Biochemist: The target is a bacterial CHAD domain-containing protein: MTQSKVAGLLESLTRLIPGISGYQAKEKRRSADKAVREKAAGAVIRCRGRISRLITEMSRNGDLASLKSIGALERVAIRLERLEDELRHAAYGYTGFFDEAGVGQDELALLYEFDIELLSESEKLEGLVPDQQAGTTEGWLQSLSDTVGVVQRSFEDRKRVVERKDPG

The starting nanobody, numbered sequentially along its chain, is: EVQLVESGGGLVQPGGSLRLSCTASGMIFSYSFMGWYRQAPGNQRELAATISNHGFTNYADSVKGRFTISRDKNTVYLQMNSLKPEDTAVYYCHLHTISDDYGIQDYWGQGTQVTVSS

Predicted starting complex, target first:
Amino acid sequence: MTQSKVAGLLESLTRLIPGISGYQAKEKRRSADKAVREKAAGAVIRCRGRISRLITEMSRNGDLASLKSIGALERVAIRLERLEDELRHAAYGYTGFFDEAGVGQDELALLYEFDIELLSESEKLEGLVPDQQAGTTEGWLQSLSDTVGVVQRSFEDRKRVVERKDPG
Amino acid sequence: EVQLVESGGGLVQPGGSLRLSCTASGMIFSYSFMGWYRQAPGNQRELAATISNHGFTNYADSVKGRFTISRDKNTVYLQMNSLKPEDTAVYYCHLHTISDDYGIQDYWGQGTQVTVSS
Repeated sequence: MTQSKVAGLLESLTRLIPGISGYQAKEKRRSADKAVREKAAGAVIRCRGRISRLITEMSRNGDLASLKSIGALERVAIRLERLEDELRHAAYGYTGFFDEAGVGQDELALLYEFDIELLSESEKLEGLVPDQQAGTTEGWLQSLSDTVGVVQRSFEDRKRVVERKDPG
Repeated sequence: EVQLVESGGGLVQPGGSLRLSCTASGMIFSYSFMGWYRQAPGNQRELAATISNHGFTNYADSVKGRFTISRDKNTVYLQMNSLKPEDTAVYYCHLHTISDDYGIQDYWGQGTQVTVSS
């Protein structure tokens, strides 16, 4: 029952990161964790790149509406930059997960569920940014900000699984 | 003690609809994945749909576009539309969570039968 769930979740993760080893083999855990974090960070930086290009275009236009919108876009760009850094340079408080000889099947399943959420939500970010500034920024920028929030919370909660000590 | 209370199964004709519900009683979760796994006779239990407390949904390819999962706190709903005979299975509510005090916790409901036949 639980083994079938883990295999299916790893299969789903492999569709998102082809060739990923998973976490069952102790010696592969650090590289698998890094692969997930770097894939998510890549999606975040692509989104930031689109925001930066949009800011440049709006700055060249110079009208009052564009100037007001630039401030909001810059705040989101700063959030994205921080998020990318957090993903690439994860600050785990406890890392015994990487050194433990065995890992429970429930622990693996939950970590894979977080991996799938983190990657799937981060991949949405880029598509929320329009190709060019047209009309209002309120709707799509709110959607983008909400999705950034989900990615941030998902990564924080994922860290709890990695930082979990063996149950006493 | 956590208990999962399921309802909504039954017998329907192909093309019909059912709505499953499941309520987790006995604790409030700061973070969790809830949803439904299903098991047809002779098969292993497989994912149908899950939803996190952040609203992220994950669907099996076989139900995508036909099933919709939603969640209100500790209650999860599965709207199953355009039902097919191959959706016939026992549907198990599932709760998967981590807590600071108790670590990783994994709970299953008793299951509810969904039968799709002419």

Structural biologist: Every structure and outcome here is a computed prediction, not a measurement.

Biochemist: What happens with Ser52Lys in the nanobody's CDR2 and Ile104Phe in CDR3?

Structural biologist: The design underperforms badly in silico. Ser52 hydrogen-bonds to target Glu117, and Ile104 packs against target Asp106, Glu107 and Leu110. The larger replacements may not fit, but the mutant cannot be placed reliably. The starting nanobody remains the working design.

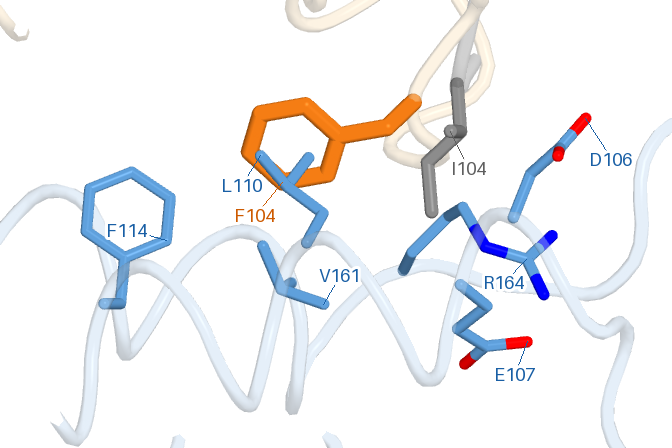
Ile104Phe overlaid on the earlier pose near target Asp106, Glu107 and Leu110, with the old side chain gray, the new one orange and target residues blue. The close-ups each come from a single predicted structure, whose polar contacts are dashed; the text goes by what most predictions agree on, which may be fewer bonds.

Biochemist: And Phe33Tyr in CDR1 with His96Asp in CDR3?

Structural biologist: They come out far behind in the prediction. Phe33 lies against target Leu110, Glu113, Phe114 and Glu117, while His96 hydrogen-bonds to target Glu113 and the Asp106 backbone. Aspartate could be repelled by these acidic neighbours, though the new pose is too uncertain to tell.

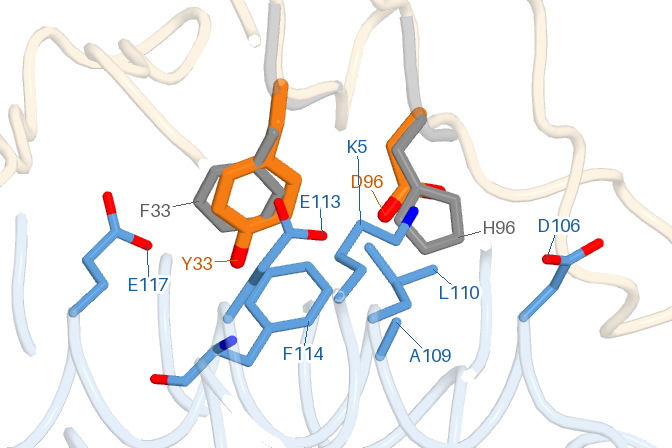
Phe33Tyr and His96Asp overlaid on the earlier pose near target Asp106, Leu110, Glu113 and Phe114.

Biochemist: What about Phe56His in CDR2 and Asp106Ser in CDR3?

Structural biologist: The modelled interface improves, and both enter the working design. Binder Asp106 forms a salt bridge with target Lys5 but sits near the target's own Asp106. Serine hydrogen-bonds to that lysine without the likely repulsion. His56 packs less extensively than phenylalanine but hydrogen-bonds to target Glu121. Either mutation could be responsible.

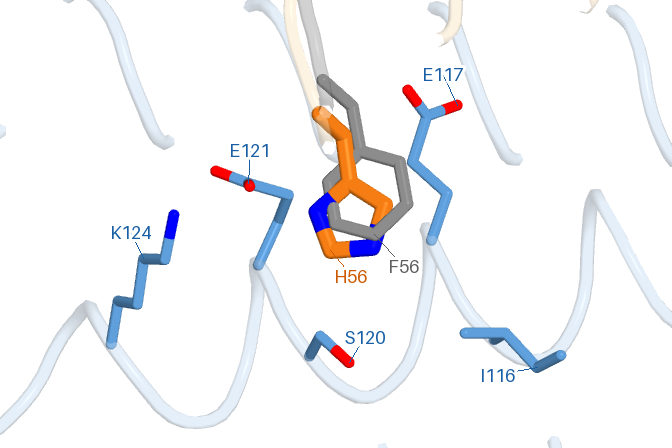
Phe56His beside target Ile116, Glu117, Ser120 and Glu121.

Biochemist: How do Phe33Asp and, in CDR2, Tyr59Trp fare?

Structural biologist: They are predicted to be very damaging. Tyr59 only grazes target Arg15, whereas Asp33 would replace a well-packed ring with negative charge beside target Glu113 and Glu117. That is a plausible cause, but no dependable pose emerges.

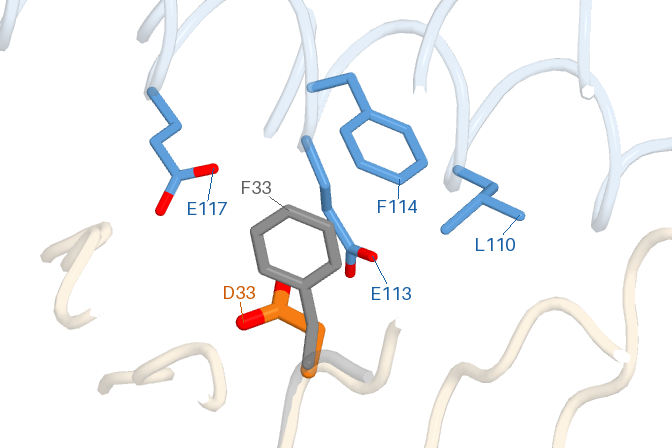
Phe33Asp overlaid on the earlier pose near target Leu110, Glu113, Phe114 and Glu117.

Biochemist: And Phe33Leu with Asp100Thr in CDR3?

Structural biologist: The pair underperforms in silico. Of phenylalanine's partners, leucine reaches only target Glu113. Thr100 loses the salt bridge to target Arg160 and finds no lasting substitute. Both losses could matter.

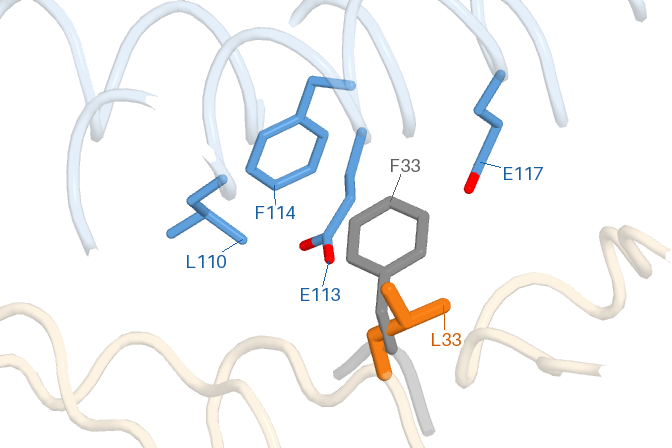
Phe33Leu beside target Leu110, Glu113, Phe114 and Glu117.

Biochemist: What of Tyr31Met and Phe33Ile, both in CDR1?

Structural biologist: The modelled interface deteriorates. Met31 still packs against target Phe114 and adds Leu110, but lacks tyrosine's hydrogen bond to target Glu117. Ile33 loses target Leu110 and Glu117, suggesting that a branched chain covers this patch less well than a flat ring.

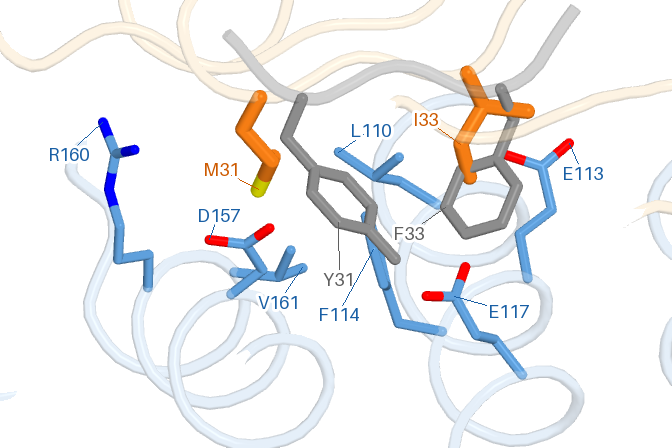
Tyr31Met and Phe33Ile near target Leu110, Phe114, Glu117 and Asp157.

Biochemist: What do His54Asn and His56Phe do in CDR2?

Structural biologist: They come out ahead in the prediction and join the working design. His54 packs against target Val150 and Arg153. Asparagine keeps the valine contact, and its amide, both donor and acceptor, hydrogen-bonds to target Glu117 and Arg153. The restored Phe56 trades the hydrogen bond to target Glu121 for packing against Ile116 and Ser120. Their contributions cannot be separated.

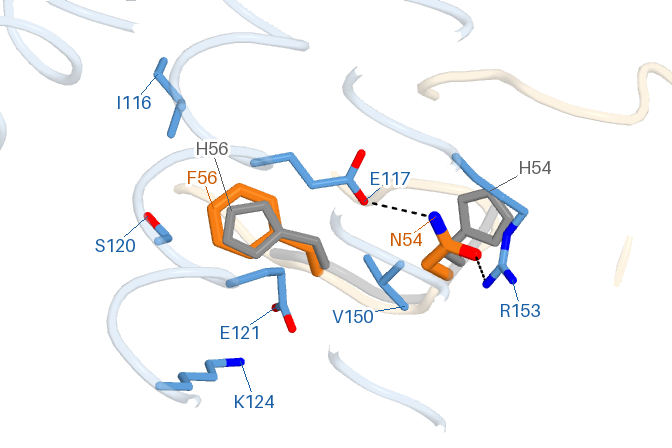
His54Asn and His56Phe near target Ile116, Glu117, Ser120, Val150 and Arg153.

Biochemist: And Ile98Arg with Ile104Tyr in CDR3?

Structural biologist: That design falls behind in the prediction. Ile98 nestles against target Leu110, Phe114, Arg160 and Val161, whereas arginine merely brushes the surface, perhaps ill suited to a hydrophobic patch edged with positive charge. Tyr104 keeps isoleucine's contacts and adds a hydrogen bond to the target's Val161 backbone, but the whole pose shifts.

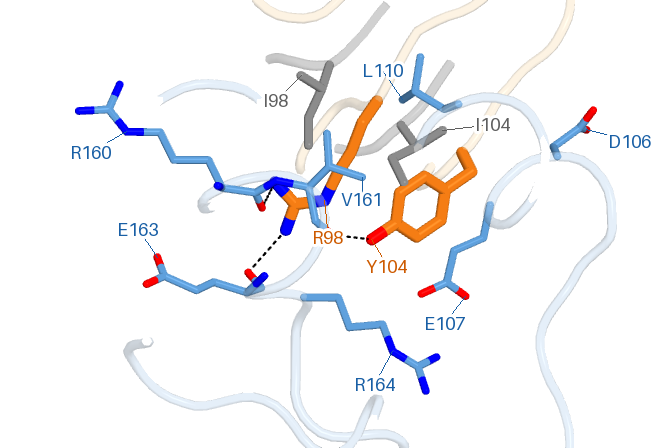
Ile98Arg and Ile104Tyr near target Leu110, Arg160, Val161 and Arg164.

Biochemist: How about Asn53Arg in CDR2 and His94Asp in CDR3?

Structural biologist: They are predicted to be advantageous, so the working design takes both. His94's hydrogen bond to target Lys5 becomes a salt bridge from Asp94, although target Glu113 is nearby. Position 53 makes no persistent contact before or after. Charge pairing is the likelier explanation, but no design isolates it.

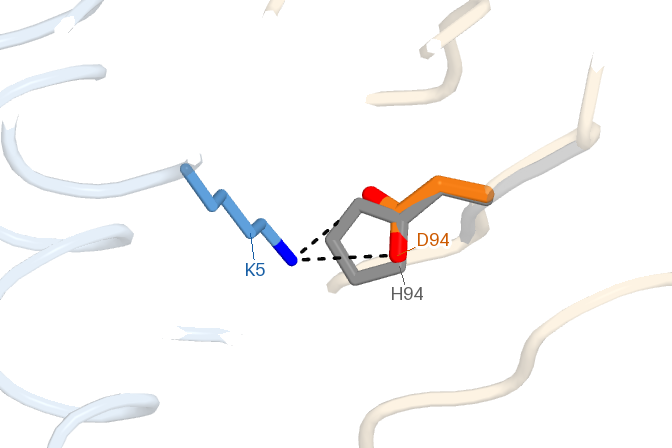
His94Asp beside target Lys5.

Biochemist: What happens when Phe33Leu accompanies Asn58Thr in CDR2?

Structural biologist: The modelled interface deteriorates sharply. Leu33 holds target Leu110 and Glu113 but loses Phe114 and Glu117. Asn58 hydrogen-bonds to target Ser12 and packs against Ile116; the shorter threonine loses that bond and scarcely reaches the isoleucine.

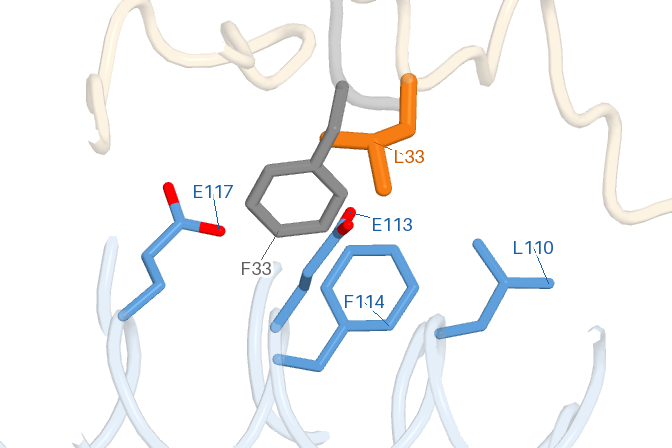
Phe33Leu beside target Leu110, Glu113, Phe114 and Glu117.

Biochemist: And Ser52Ile with Ser106Lys?

Structural biologist: They underperform heavily in silico. Lys106 gains a salt bridge to target Asp106, which serine now only skims. Ile52 packs against target Glu113, Ile116 and Glu117 but cannot make serine's hydrogen bond. The pose shifts, and binder Asn54 also loses its bond to target Glu117, so added bulk may disturb this polar cluster.

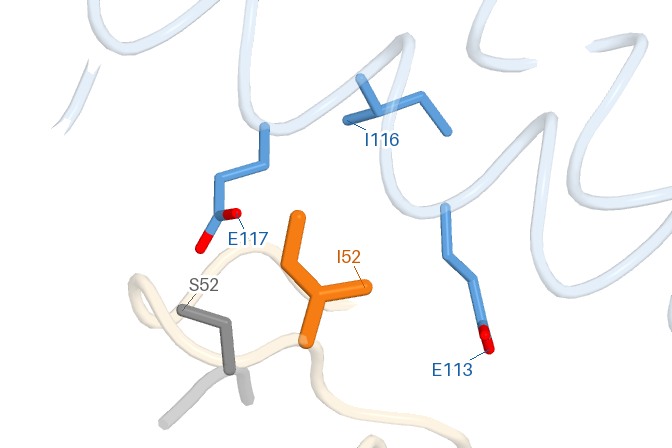
Ser52Ile beside target Glu113, Ile116 and Glu117.

Biochemist: What about Phe33Lys and His96Arg?

Structural biologist: They are predicted to be highly damaging. Both form salt bridges with target Glu113, but Lys33 gives up the ring's other packing. Arg96 loses histidine's contacts with target Asp106, Ala109 and Leu110, and approaches the like-charged target Lys5. Charge pairing apparently cannot replace the close fit.

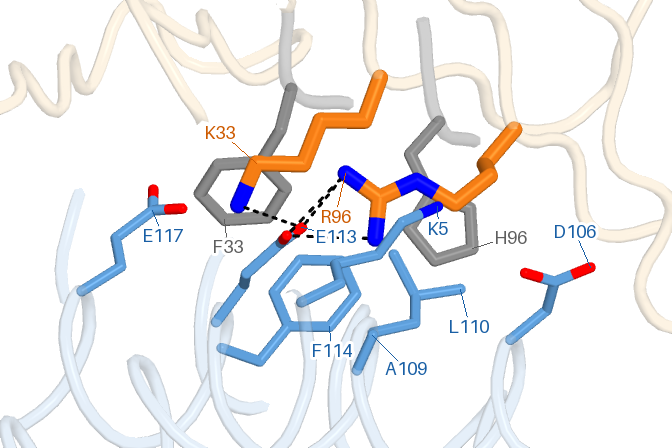
Phe33Lys and His96Arg near target Lys5, Leu110, Glu113 and Phe114.

Biochemist: How do Ser32Asp in CDR1 and Ile104Leu fare?

Structural biologist: They are predicted to be tolerated, with essentially no change, and the working design stays as it is. Leucine, similar in size and greasiness, keeps isoleucine's packing against target Asp106, Glu107 and Leu110. Asp32 touches target Phe114 as serine does, though it brings like charge near target Asp157.

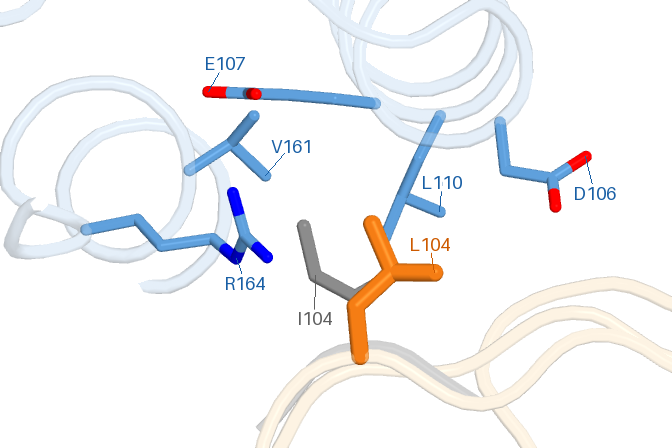
Ile104Leu beside target Asp106, Glu107 and Leu110.

Biochemist: And Phe33Tyr with Phe56Trp?

Structural biologist: The design comes out far behind in the prediction. Both rings keep most or all of their packing and add hydrogen bonds, Tyr33 to target Glu117 and the Glu113 backbone, Trp56 to target Glu121. Binder His96 loses its hold on target Asp106, but the contacts do not readily explain so large a drop.

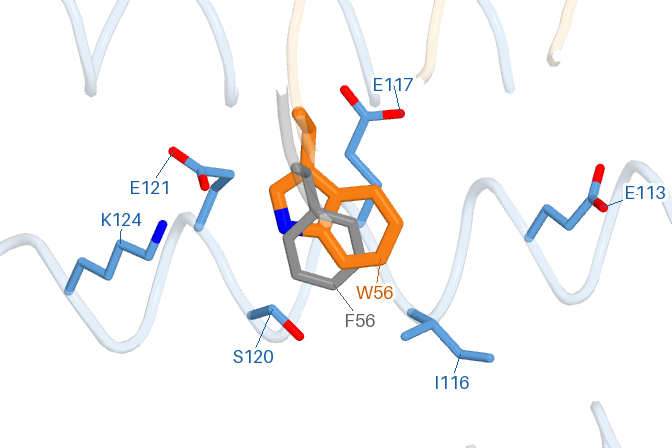
Phe56Trp beside target Ile116, Glu117, Ser120 and Glu121.

Biochemist: What do Ser52Tyr and Ile98Glu do?

Structural biologist: The modelled interface deteriorates greatly, and the nanobody docks differently. Tyr52 leaves target Glu117 for the patch around Phe114 and Val161 that Ile98 normally covers, while Glu98 forms a salt bridge with target Arg153. A bulky ring and a charge probably do not suit the original arrangement.

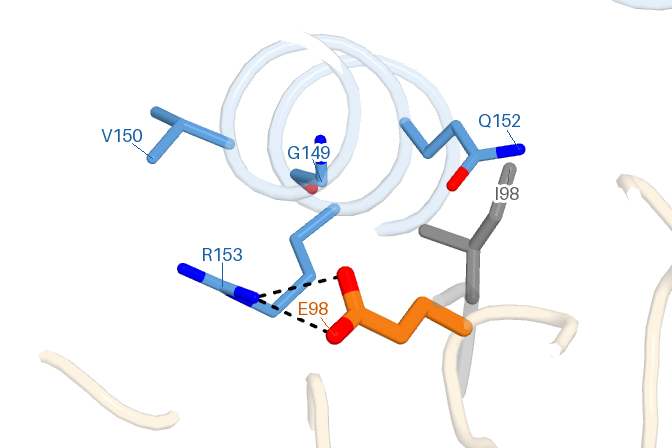
Ile98Glu near target Gly149 and Arg153, with the old binder overlaid on the new pose.

Biochemist: Which design is best overall?

Structural biologist: The working design with Asn53Arg, His54Asn, His94Asp and Asp106Ser, and Phe56 restored. It far outperforms the start in silico, with a confidently predicted interface: EVQLVESGGGLVQPGGSLRLSCTASGMIFSYSFMGWYRQAPGNQRELAATISRNGFTNYADSVKGRFTISRDKNTVYLQMNSLKPEDTAVYYCDLHTISDDYGIQSYWGQGTQVTVSS

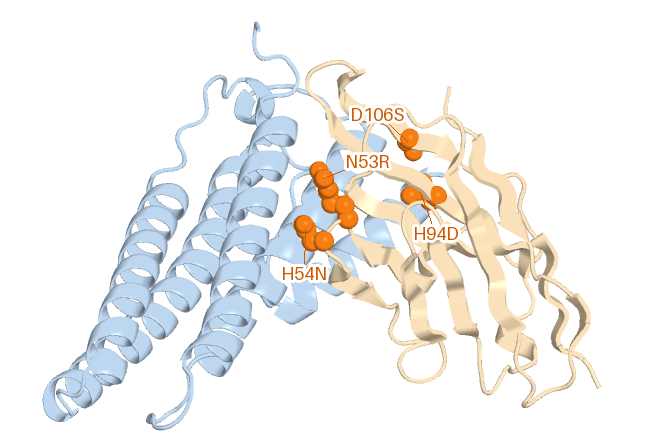
The final complex, with the target pale blue, the binder pale orange and side chains that differ from the start as orange spheres.

Biochemist: So what does this target want from a binder?

Structural biologist: Mutations came in pairs, so single-position preferences are inferences. The predictions favor hydrophobic cover for the helical patch around target Leu110 and Phe114, using binder Phe33, Ile98 and isoleucine or leucine at 104, with Phe56 against target Ile116.

Around that core they favor compact polar side chains: binder Ser52 and Asn54 for target Glu117, Asn58 for target Ser12, and His96 for target Glu113 and the Asp106 backbone. Binder Asp94 and Asp100 complement target Lys5 and Arg160, while a small neutral residue seems to suit binder position 106.

They disfavor replacing Phe33, even with tyrosine, enlarging Ser52, or putting charge at 96 or 98. Extra hydrogen bonds and salt bridges do not appear to repay lost packing or a displaced pose.